Editing an antibody Fv against ribosomal protein bS18

The starting design is an antibody Fv, with a heavy chain (HC) and a light chain (LC), placed against bS18, a protein of the bacterial small ribosomal subunit.

Target sequence: MSSNILTQNDIQFVDYKDVDLLRQFMNPHGRIVSRKKTGLTAKQQRGVEAAIKRARFMGLLPYIQK

Starting design: VH: EVQLLESGGRLVQPGGSLTLSCAASGFTFSNFAMSWLRQAPGKGLEWVSGINGGDGSTYYAASVKGRFTISRDNSKNTLYLQMNSLTADDTAVYYCAKDRLVDSRYILLYYWGQGTLVTVSS VL: DIQMTQSPSTLSASVGDRVNITCRASQSIGDYLAWYQQKPGKAPKFLMYKTDILRTGVPSRFSGSGSGTEFTLTISSLQPDDFATYYCQHGTKNTATFGQGTKVEIK

Structure prediction before any mutation:
């Protein structure tokens, strides 16, 4: 099992309102970083991507930053 | 599993000095901000000092600034607190705590050690 | 510096009661408020962050609300394990401040 920020903090579910955590998985331009860089499992990556997408829709995170 | 173990607390005379240590395991120590906190007997929690994971920037509560120095040794997974010019007001259980985030603008004390007692008395 | 004031300082309650603990900030902190639980002789435990986001494993009877300067921790049906002291906390990268604590004890 990968050792990553989620497992090192025993985080089972990533809440879309938790924007400070979600930003850890985004580069400075606002794009979601790859699993290779973060060490997330496929399931974790899908959860993070879904949470970020929902946060963007709700206006909590930007879609793209310069 | 995250583990934090403080050590070094003891009885010290006023004006004295003491270094506390916190041994960390179960996470990538160098990535995370760390803090020292304290709690005087029968009193509430007080944040004392913090150190960032990335740039190593350090921060201090006004009550200890100039007297205490926080540092970390990432090769030994150990956090330190050097305490100088101690007074009775510094008597407390001192806790080591780990932030949840690598790059956070806000202090979150997600994991705590069990504490080490410092007593400053004649 | 931001001051955090909790009320009440002590609260007596029975198992099954709904409990509310209030935390007030001296200036607006948005929703960046955390709650901690501490039992005698133990280190504090992180409960929730950003006003209402529970740490994994915290029972759903715990909830948080508020924004700006006034926040509430609610325990919907108090259990024996919930008798403890609760602290609110706000912090930036360079400083953190706790409320003075609210002790919840058995009536």
């Amino acid at each position: 099992m990968s050792s990553n920020i989620l497992t090192q903090n025993d985080i089972q579910f990533v809440d879309y309102k938790d924007v400070d955590l979600l930003r850890q998985f985004m580069n400075p331009h606002g794009r979601i970083v790859s699993r290779k860089k973060t060490g997330l499992t496929a399931k974790q990556q899908r959860g993070v991507e879904a949470a970020i997408k929902r946060a963007r829709f709700m206006g909590l995170l930007p879609y793209i930053q310069k | 599993e995250v583990q934090l173990l403080e050590s070094g607390g003891r009885l010290v005379q006023p004006g004295g000095s003491l270094t506390l240590s916190c041994a960390a395991s179960g996470f990538t120590f160098s990535n995370f901000a760390m803090s020292w906190l304290r709690q005087a007997p029968g009193k509430g929690l007080e944040w004392v000092s913090g150190i960032n994971g990335g740039d190593g920037s350090t921060y201090y509560a006004a009550s200890v600034k100039g007297r205490f120095t926080i540092s970390r040794d990432n090769s030994k997974n150990t956090l330190y607190l050097q305490m100088n010019s101690l007074t009775a007001d510094d008597t407390a259980v001192y806790y080591c705590a780990k932030d949840r985030l690598v790059d956070s603008r806000y202090i979150l004390l997600y994991y705590w050690g069990q504490g080490t007692l410092v007593t400053v008395s004649s | 510096d931001i001051q955090m004031t909790q009320s009440p300082s002590t609260l007596s309650a029975s198992v099954g009661d709904r409990v509310n603990i209030t935390c007030r900030a001296s200036q607006s902190i948005g929703d960046y408020l955390a709650w901690y639980q501490q039992k005698p002789g133990k280190a504090p435990k992180f409960l929730m962050y950003k006003t209402d986001i529970l740490r994994t494993g915290v029972p759903s009877r715990f909830s948080g609300s508020g924004s700006g300067t006034e926040f509430t921790l609610t325990i919907s049906s108090l259990q024996p394990d919930d008798f403890a002291t609760y602290y609110c906390q706000h912090g930036t990268k360079n400083t953190a401040t706790f409320g003075q604590g609210t002790k919840v004890e058995i009536k």

Every structure and outcome here is a model's prediction, plausible but never measured. Numbering is sequential along each chain, with no antibody scheme applied.

The Fv sits across two helical stretches of the target and the loop between them. At the first, HC CDR1 meets target Ile5 and Gln8, while HC CDR3 surrounds target Asn9. HC CDR3 also reaches the second, at target Asp20, Leu21 and Gln24. The LC lies mainly along the loop, meeting target Gln12, Lys17 and Asp18. Each step edits the reference, the best design so far, beginning with this one.

Step 1, HC Lys98Thr, ranks far lower than the reference. The lysine, at the base of CDR3, hydrogen bonds to target Asn9. Threonine is probably too short to do so, although the variant cannot be placed reliably enough to tell. The edit is dropped.

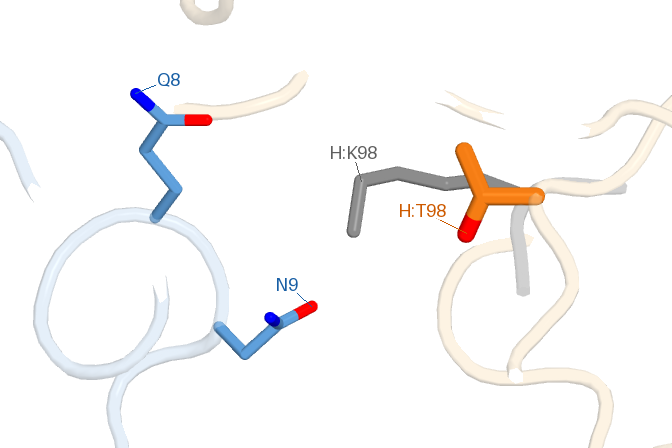
HC Lys98Thr, laid onto the reference pose near target Gln8 and Asn9, with the old side chain gray, the new one orange and target residues blue. Dashes in these pictures mark polar contacts in a single prediction; the description keeps to bonds found in a majority of the models.

In step 2, HC Leu101His is predicted to weaken binding. This CDR3 leucine rests against target Asp20, Leu21 and Gln24. Histidine's position is uncertain, but a flat, polar ring may fit that helical surface less well. Leucine stays.

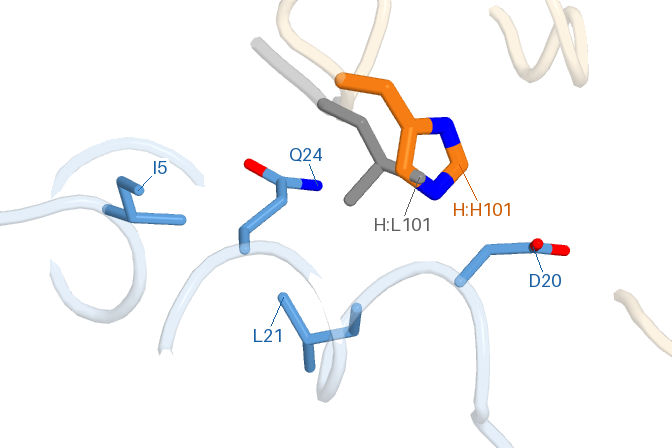
HC Leu101His with target Ile5, Asp20, Leu21 and Gln24.

With LC Tyr32His in step 3, the modelled interface deteriorates. The CDR1 tyrosine lies against target Asp20 and hydrogen bonds to it. The shorter histidine may not reproduce this arrangement, though no dependable pose confirms that. Tyrosine is retained.

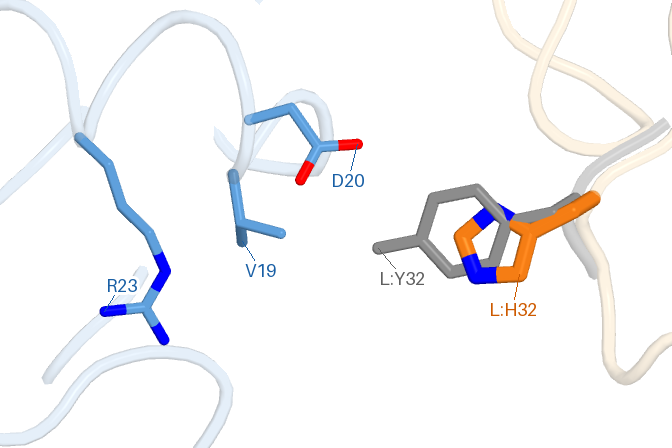
LC Tyr32His with target Val19, Asp20 and Arg23.

Step 4 pairs HC Arg100Phe with LC Lys50Ile and is predicted to be very harmful. The CDR3 arginine forms a salt bridge with target Asp18, touches target Asn9 and bonds to it through the backbone. The lysine only grazes target Lys17, Val19 and Asp20. Phenylalanine offers an aspartate no polar partner, which may matter, but the pose is unresolved and neither edit is isolated. Both are discarded.

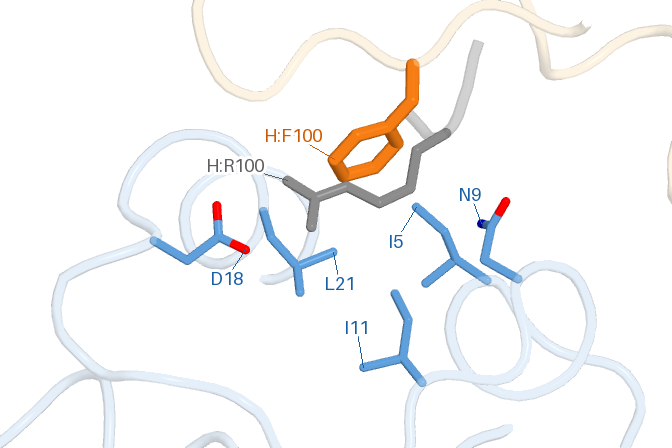
HC Arg100Phe, laid onto the reference pose near target Asn9, Asp18 and Leu21.

Step 5, HC Phe32His with HC Leu101Lys, is inferior by the score. The CDR1 phenylalanine covers target Ile5 and Gln8, and the leucine covers the patch around target Leu21. Both edits make a hydrophobic contact more polar, a plausible cost at either site, although the new contacts are unclear. Neither is kept.

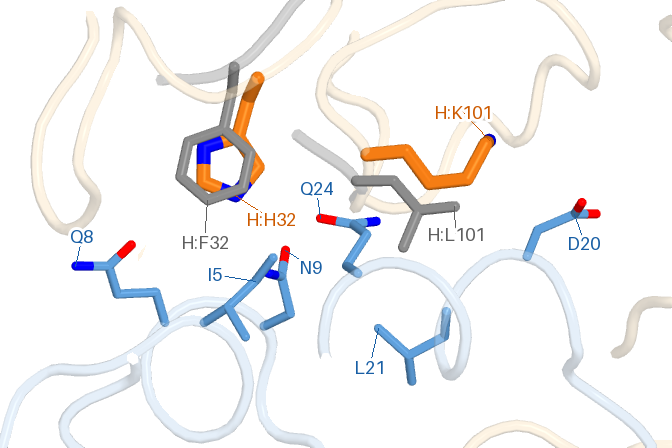
HC Phe32His and HC Leu101Lys with target Ile5, Gln8, Asp20, Leu21 and Gln24.

LC Tyr32Phe, in step 6, ranks lower. It preserves the ring and removes the hydroxyl, so an uncompensated loss of the hydrogen bond to target Asp20 is the likely cause. The model gives no trustworthy placement, and the reference stands.

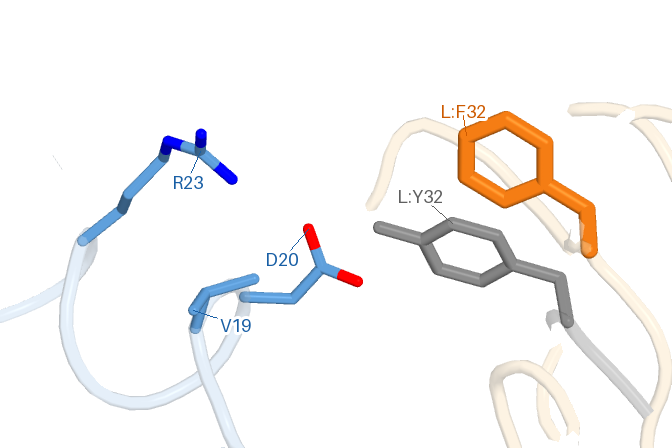
LC Tyr32Phe with target Val19, Asp20 and Arg23.

In step 7, HC Lys98Tyr and HC Tyr111Lys together are predicted to weaken binding greatly. Both original CDR3 residues hydrogen bond to target Asn9, the tyrosine to its backbone while also lying against it. The exchange keeps the same chemical groups but presumably misplaces them, as hydrogen bonds depend on distance and direction. The pose is uncertain and the pair is rejected.

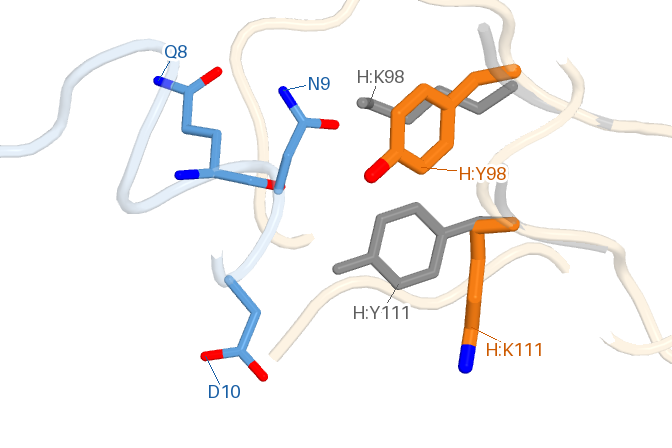
HC Lys98Tyr and HC Tyr111Lys, laid onto the reference pose near target Gln8, Asn9 and Asp10.

Step 8, HC Arg100Glu, is far inferior by the score. A negative side chain replaces the positive partner of target Asp18. Repulsion is a reasonable inference, though the variant has no reliable geometry to inspect. The edit is set aside.

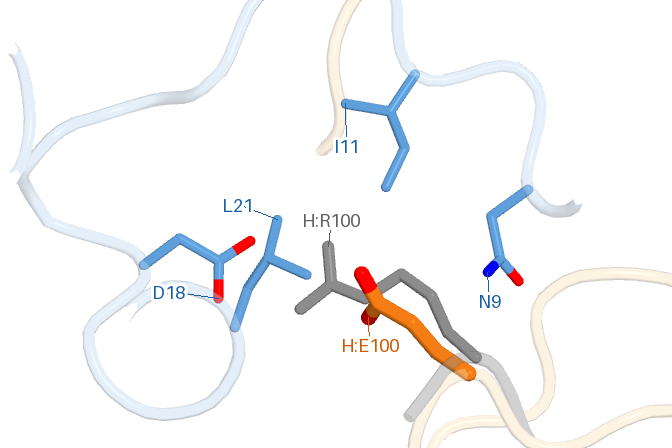
HC Arg100Glu with target Asn9, Ile11, Asp18 and Leu21.

With HC Tyr110Phe in step 9, the modelled interface improves. This CDR3 tyrosine lies against target Asn9, and phenylalanine keeps that contact while adding target Ile11. Without its hydroxyl, the ring probably settles more comfortably beside the hydrophobic isoleucine. The edit enters the reference.

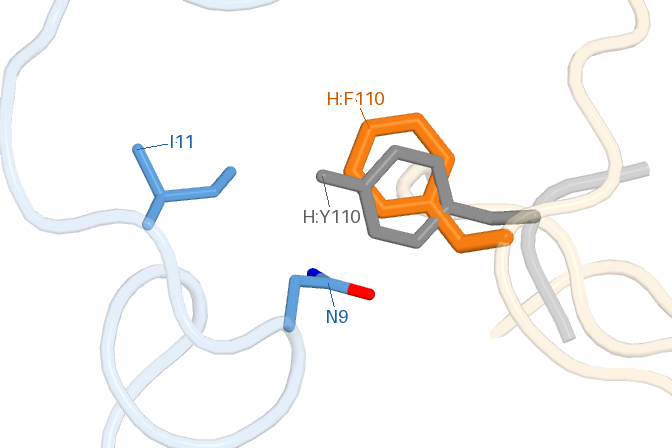
HC Tyr110Phe with target Asn9 and Ile11.

Step 10 combines HC Phe110Leu with HC Tyr111Asn and ranks much lower. Both rings touch target Asn9, with the phenylalanine also reaching target Ile11 and the tyrosine bonding to the target backbone. Smaller side chains may leave this area poorly filled, but their placement and separate effects are unknown. Both rings stay.

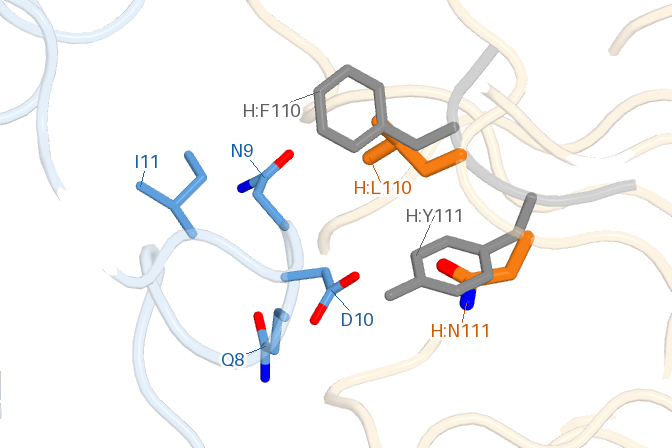
HC Phe110Leu and HC Tyr111Asn with target Gln8, Asn9, Asp10 and Ile11.

HC Leu101Ile, in step 11, is predicted to be harmful. Isoleucine keeps the contact with target Gln24 but loses target Asp20 and Leu21. The isomers are similarly hydrophobic, so shape seems responsible: isoleucine branches closer to the backbone. Leucine is kept.

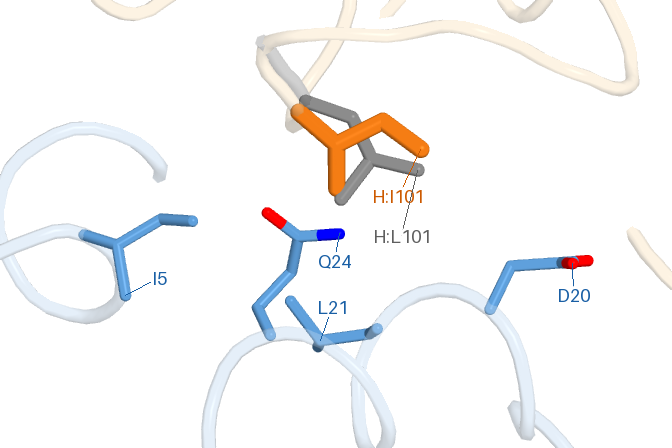
HC Leu101Ile with target Ile5, Asp20, Leu21 and Gln24.

In step 12, HC Arg100Tyr is predicted to strengthen binding. The backbone hydrogen bond to target Asn9 survives, the salt bridge to target Asp18 becomes a hydrogen bond, and the ring lies against target Asp18 and Leu21. Positive charge is apparently dispensable here. Arginine and tyrosine side chains can both donate a hydrogen bond, unlike the phenylalanine and glutamate tried earlier, and tyrosine adds a broad packing surface. It is carried forward.

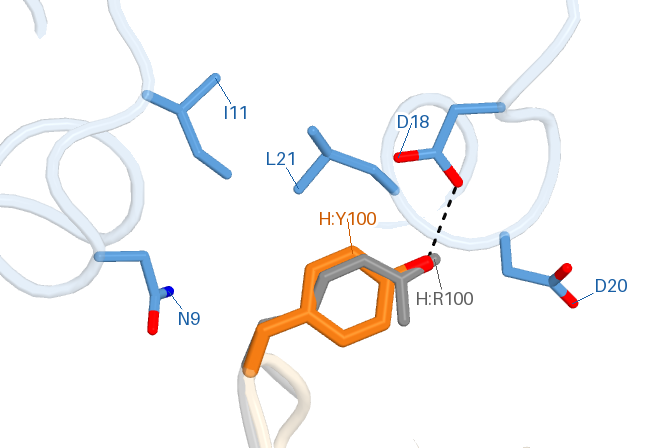
HC Arg100Tyr with target Asn9, Asp18 and Leu21.

Step 13, LC Tyr32Glu with LC Thr56Asn, is superior by the score. In the reference, the CDR2 threonine bonds to the backbone of target Asp10 and touches target Gln12. Asparagine hydrogen bonds to Asp10 and rests against both. The glutamate gives up tyrosine's bond and packing at target Asp20 and puts a like charge nearby, which looks unfavorable.

Other contacts shift too. HC Arg105 gains a salt bridge with target Asp20 as HC Tyr106 loses contact with it, LC Lys50 settles against target Lys17, and LC Arg55 bonds to the backbone of target Asn9. These gains may outweigh the repulsion, but neither edit can be credited alone. Both join the reference.

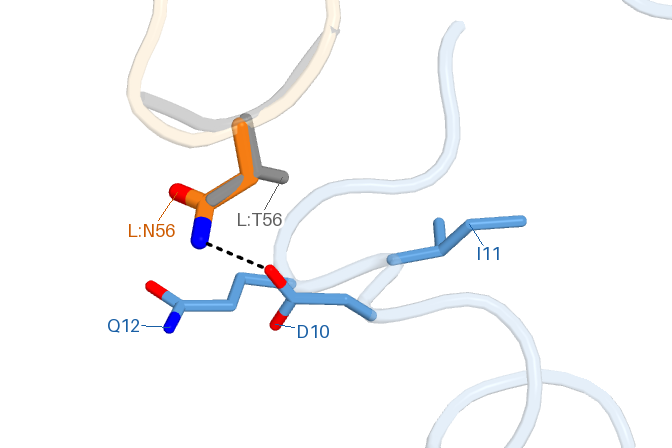
LC Thr56Asn with target Asp10, Ile11 and Gln12.

HC Gly26Ala, in step 14, is predicted to be harmless, ranking about level with the reference. The CDR1 glycine only brushes target Gln8, and alanine makes no lasting contact, suggesting a peripheral position. HC Arg105 also loses its close approach to the like charge of target Arg23, without evident benefit. The reference is unchanged.

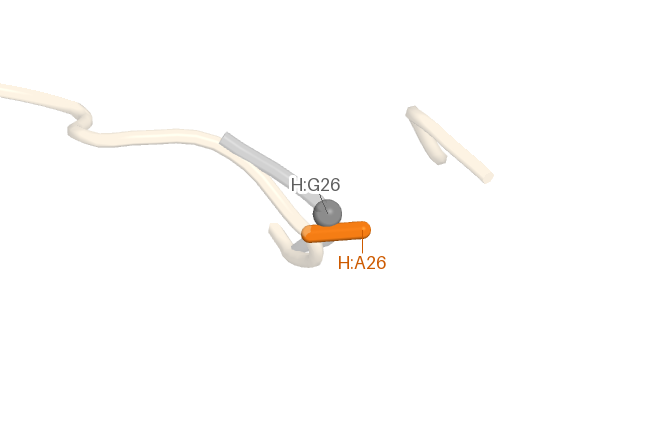
HC Gly26Ala, with no target residue close enough to be drawn.

Step 15 makes HC Arg105Ser and HC Leu109Phe, and the modelled interface deteriorates sharply. Serine avoids arginine's closeness to target Arg23 but forfeits the salt bridge with target Asp20. LC Arg55 also loses its bond to target Asn9. The missing bridge is a likely cause, though HC position 109, without steady target contact in either form, could affect the shape of CDR3. Both edits are dropped.

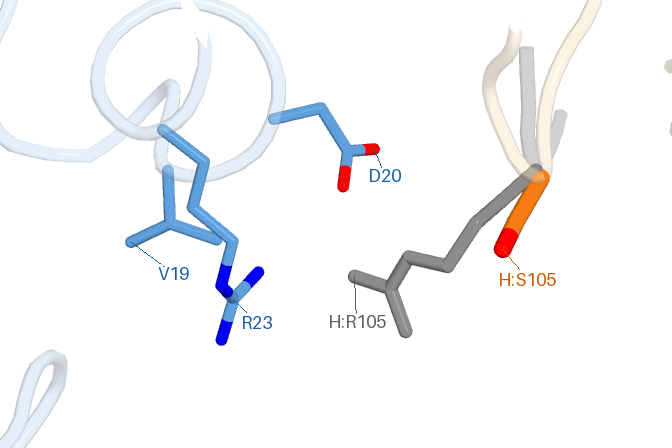
HC Arg105Ser with target Val19, Asp20 and Arg23.

Step 16, LC Asn56Gly, ranks lower. The hydrogen bond and packing at target Asp10 disappear, leaving only a faint touch on target Gln12. A side chain seems necessary to engage this part of the loop, and asparagine stays.

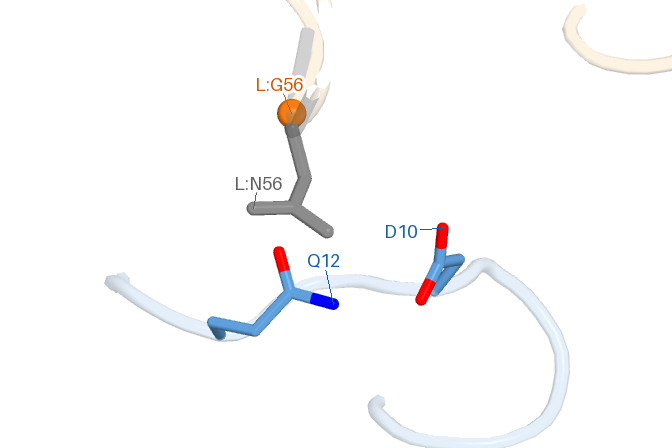
LC Asn56Gly with target Asp10 and Gln12.

In step 17, HC Phe32Thr with LC Asn56His is predicted to weaken binding substantially. Threonine loses the ring's contacts with target Ile5 and Gln8, while histidine keeps target Gln12 but loses target Asp10. HC Phe110 also leaves target Ile11, and LC Arg55 no longer bonds to target Asn9. Either edit could contribute to this wider loosening, and neither is adopted.

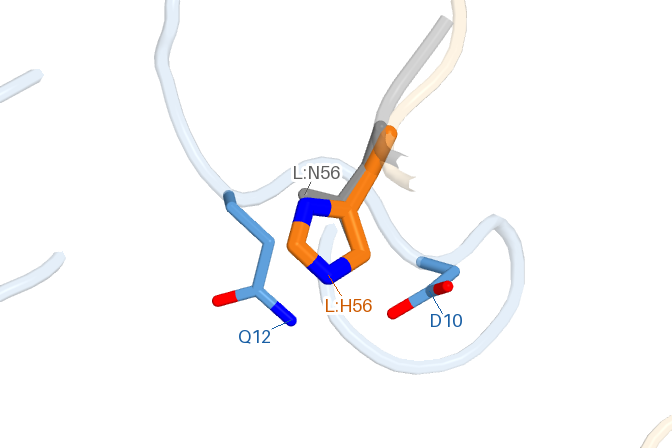
LC Asn56His with target Asp10 and Gln12.

The best design overall is the reference from step 13, carrying HC Arg100Tyr, HC Tyr110Phe, LC Tyr32Glu and LC Thr56Asn. It ranks far higher than the start, and its interface is predicted with confidence.

Final design: VH: EVQLLESGGRLVQPGGSLTLSCAASGFTFSNFAMSWLRQAPGKGLEWVSGINGGDGSTYYAASVKGRFTISRDNSKNTLYLQMNSLTADDTAVYYCAKDYLVDSRYILLFYWGQGTLVTVSS VL: DIQMTQSPSTLSASVGDRVNITCRASQSIGDELAWYQQKPGKAPKFLMYKTDILRNGVPSRFSGSGSGTEFTLTISSLQPDDFATYYCQHGTKNTATFGQGTKVEIK

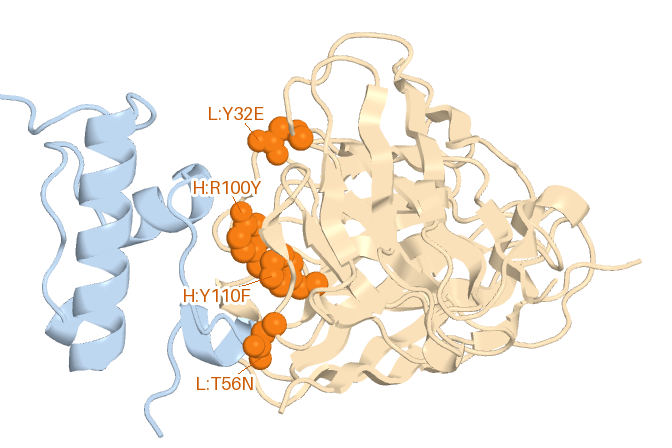
The whole final complex, with the target pale blue, the binder pale orange and side chains that differ from the start as orange spheres.

The predictions favor a binder that encloses target Asn9, with hydrogen bonds from HC Lys98, LC Arg55 and the backbone of HC Tyr100, and aromatic packing from HC Phe110 and HC Tyr111. They favor phenylalanine at HC 32 over target Ile5 and Gln8, leucine at HC 101 against target Leu21, and a ring that can donate a hydrogen bond at HC 100, facing target Asp18.

Around this core they favor complementary polar partners: LC Asn56 for target Asp10, LC Asp52 for target Lys17, LC Tyr49 for target Asp18 and HC Arg105 for target Asp20. LC Glu32 is supported only in combination with LC Asn56. The predictions argue against an acid at HC 100, shortening HC Lys98 or LC Asn56, and reshaping HC Leu101. Less certainly, since the evidence comes from paired edits, they also argue against replacing HC Arg105 or giving up the aromatic rings at HC 32, 110 and 111.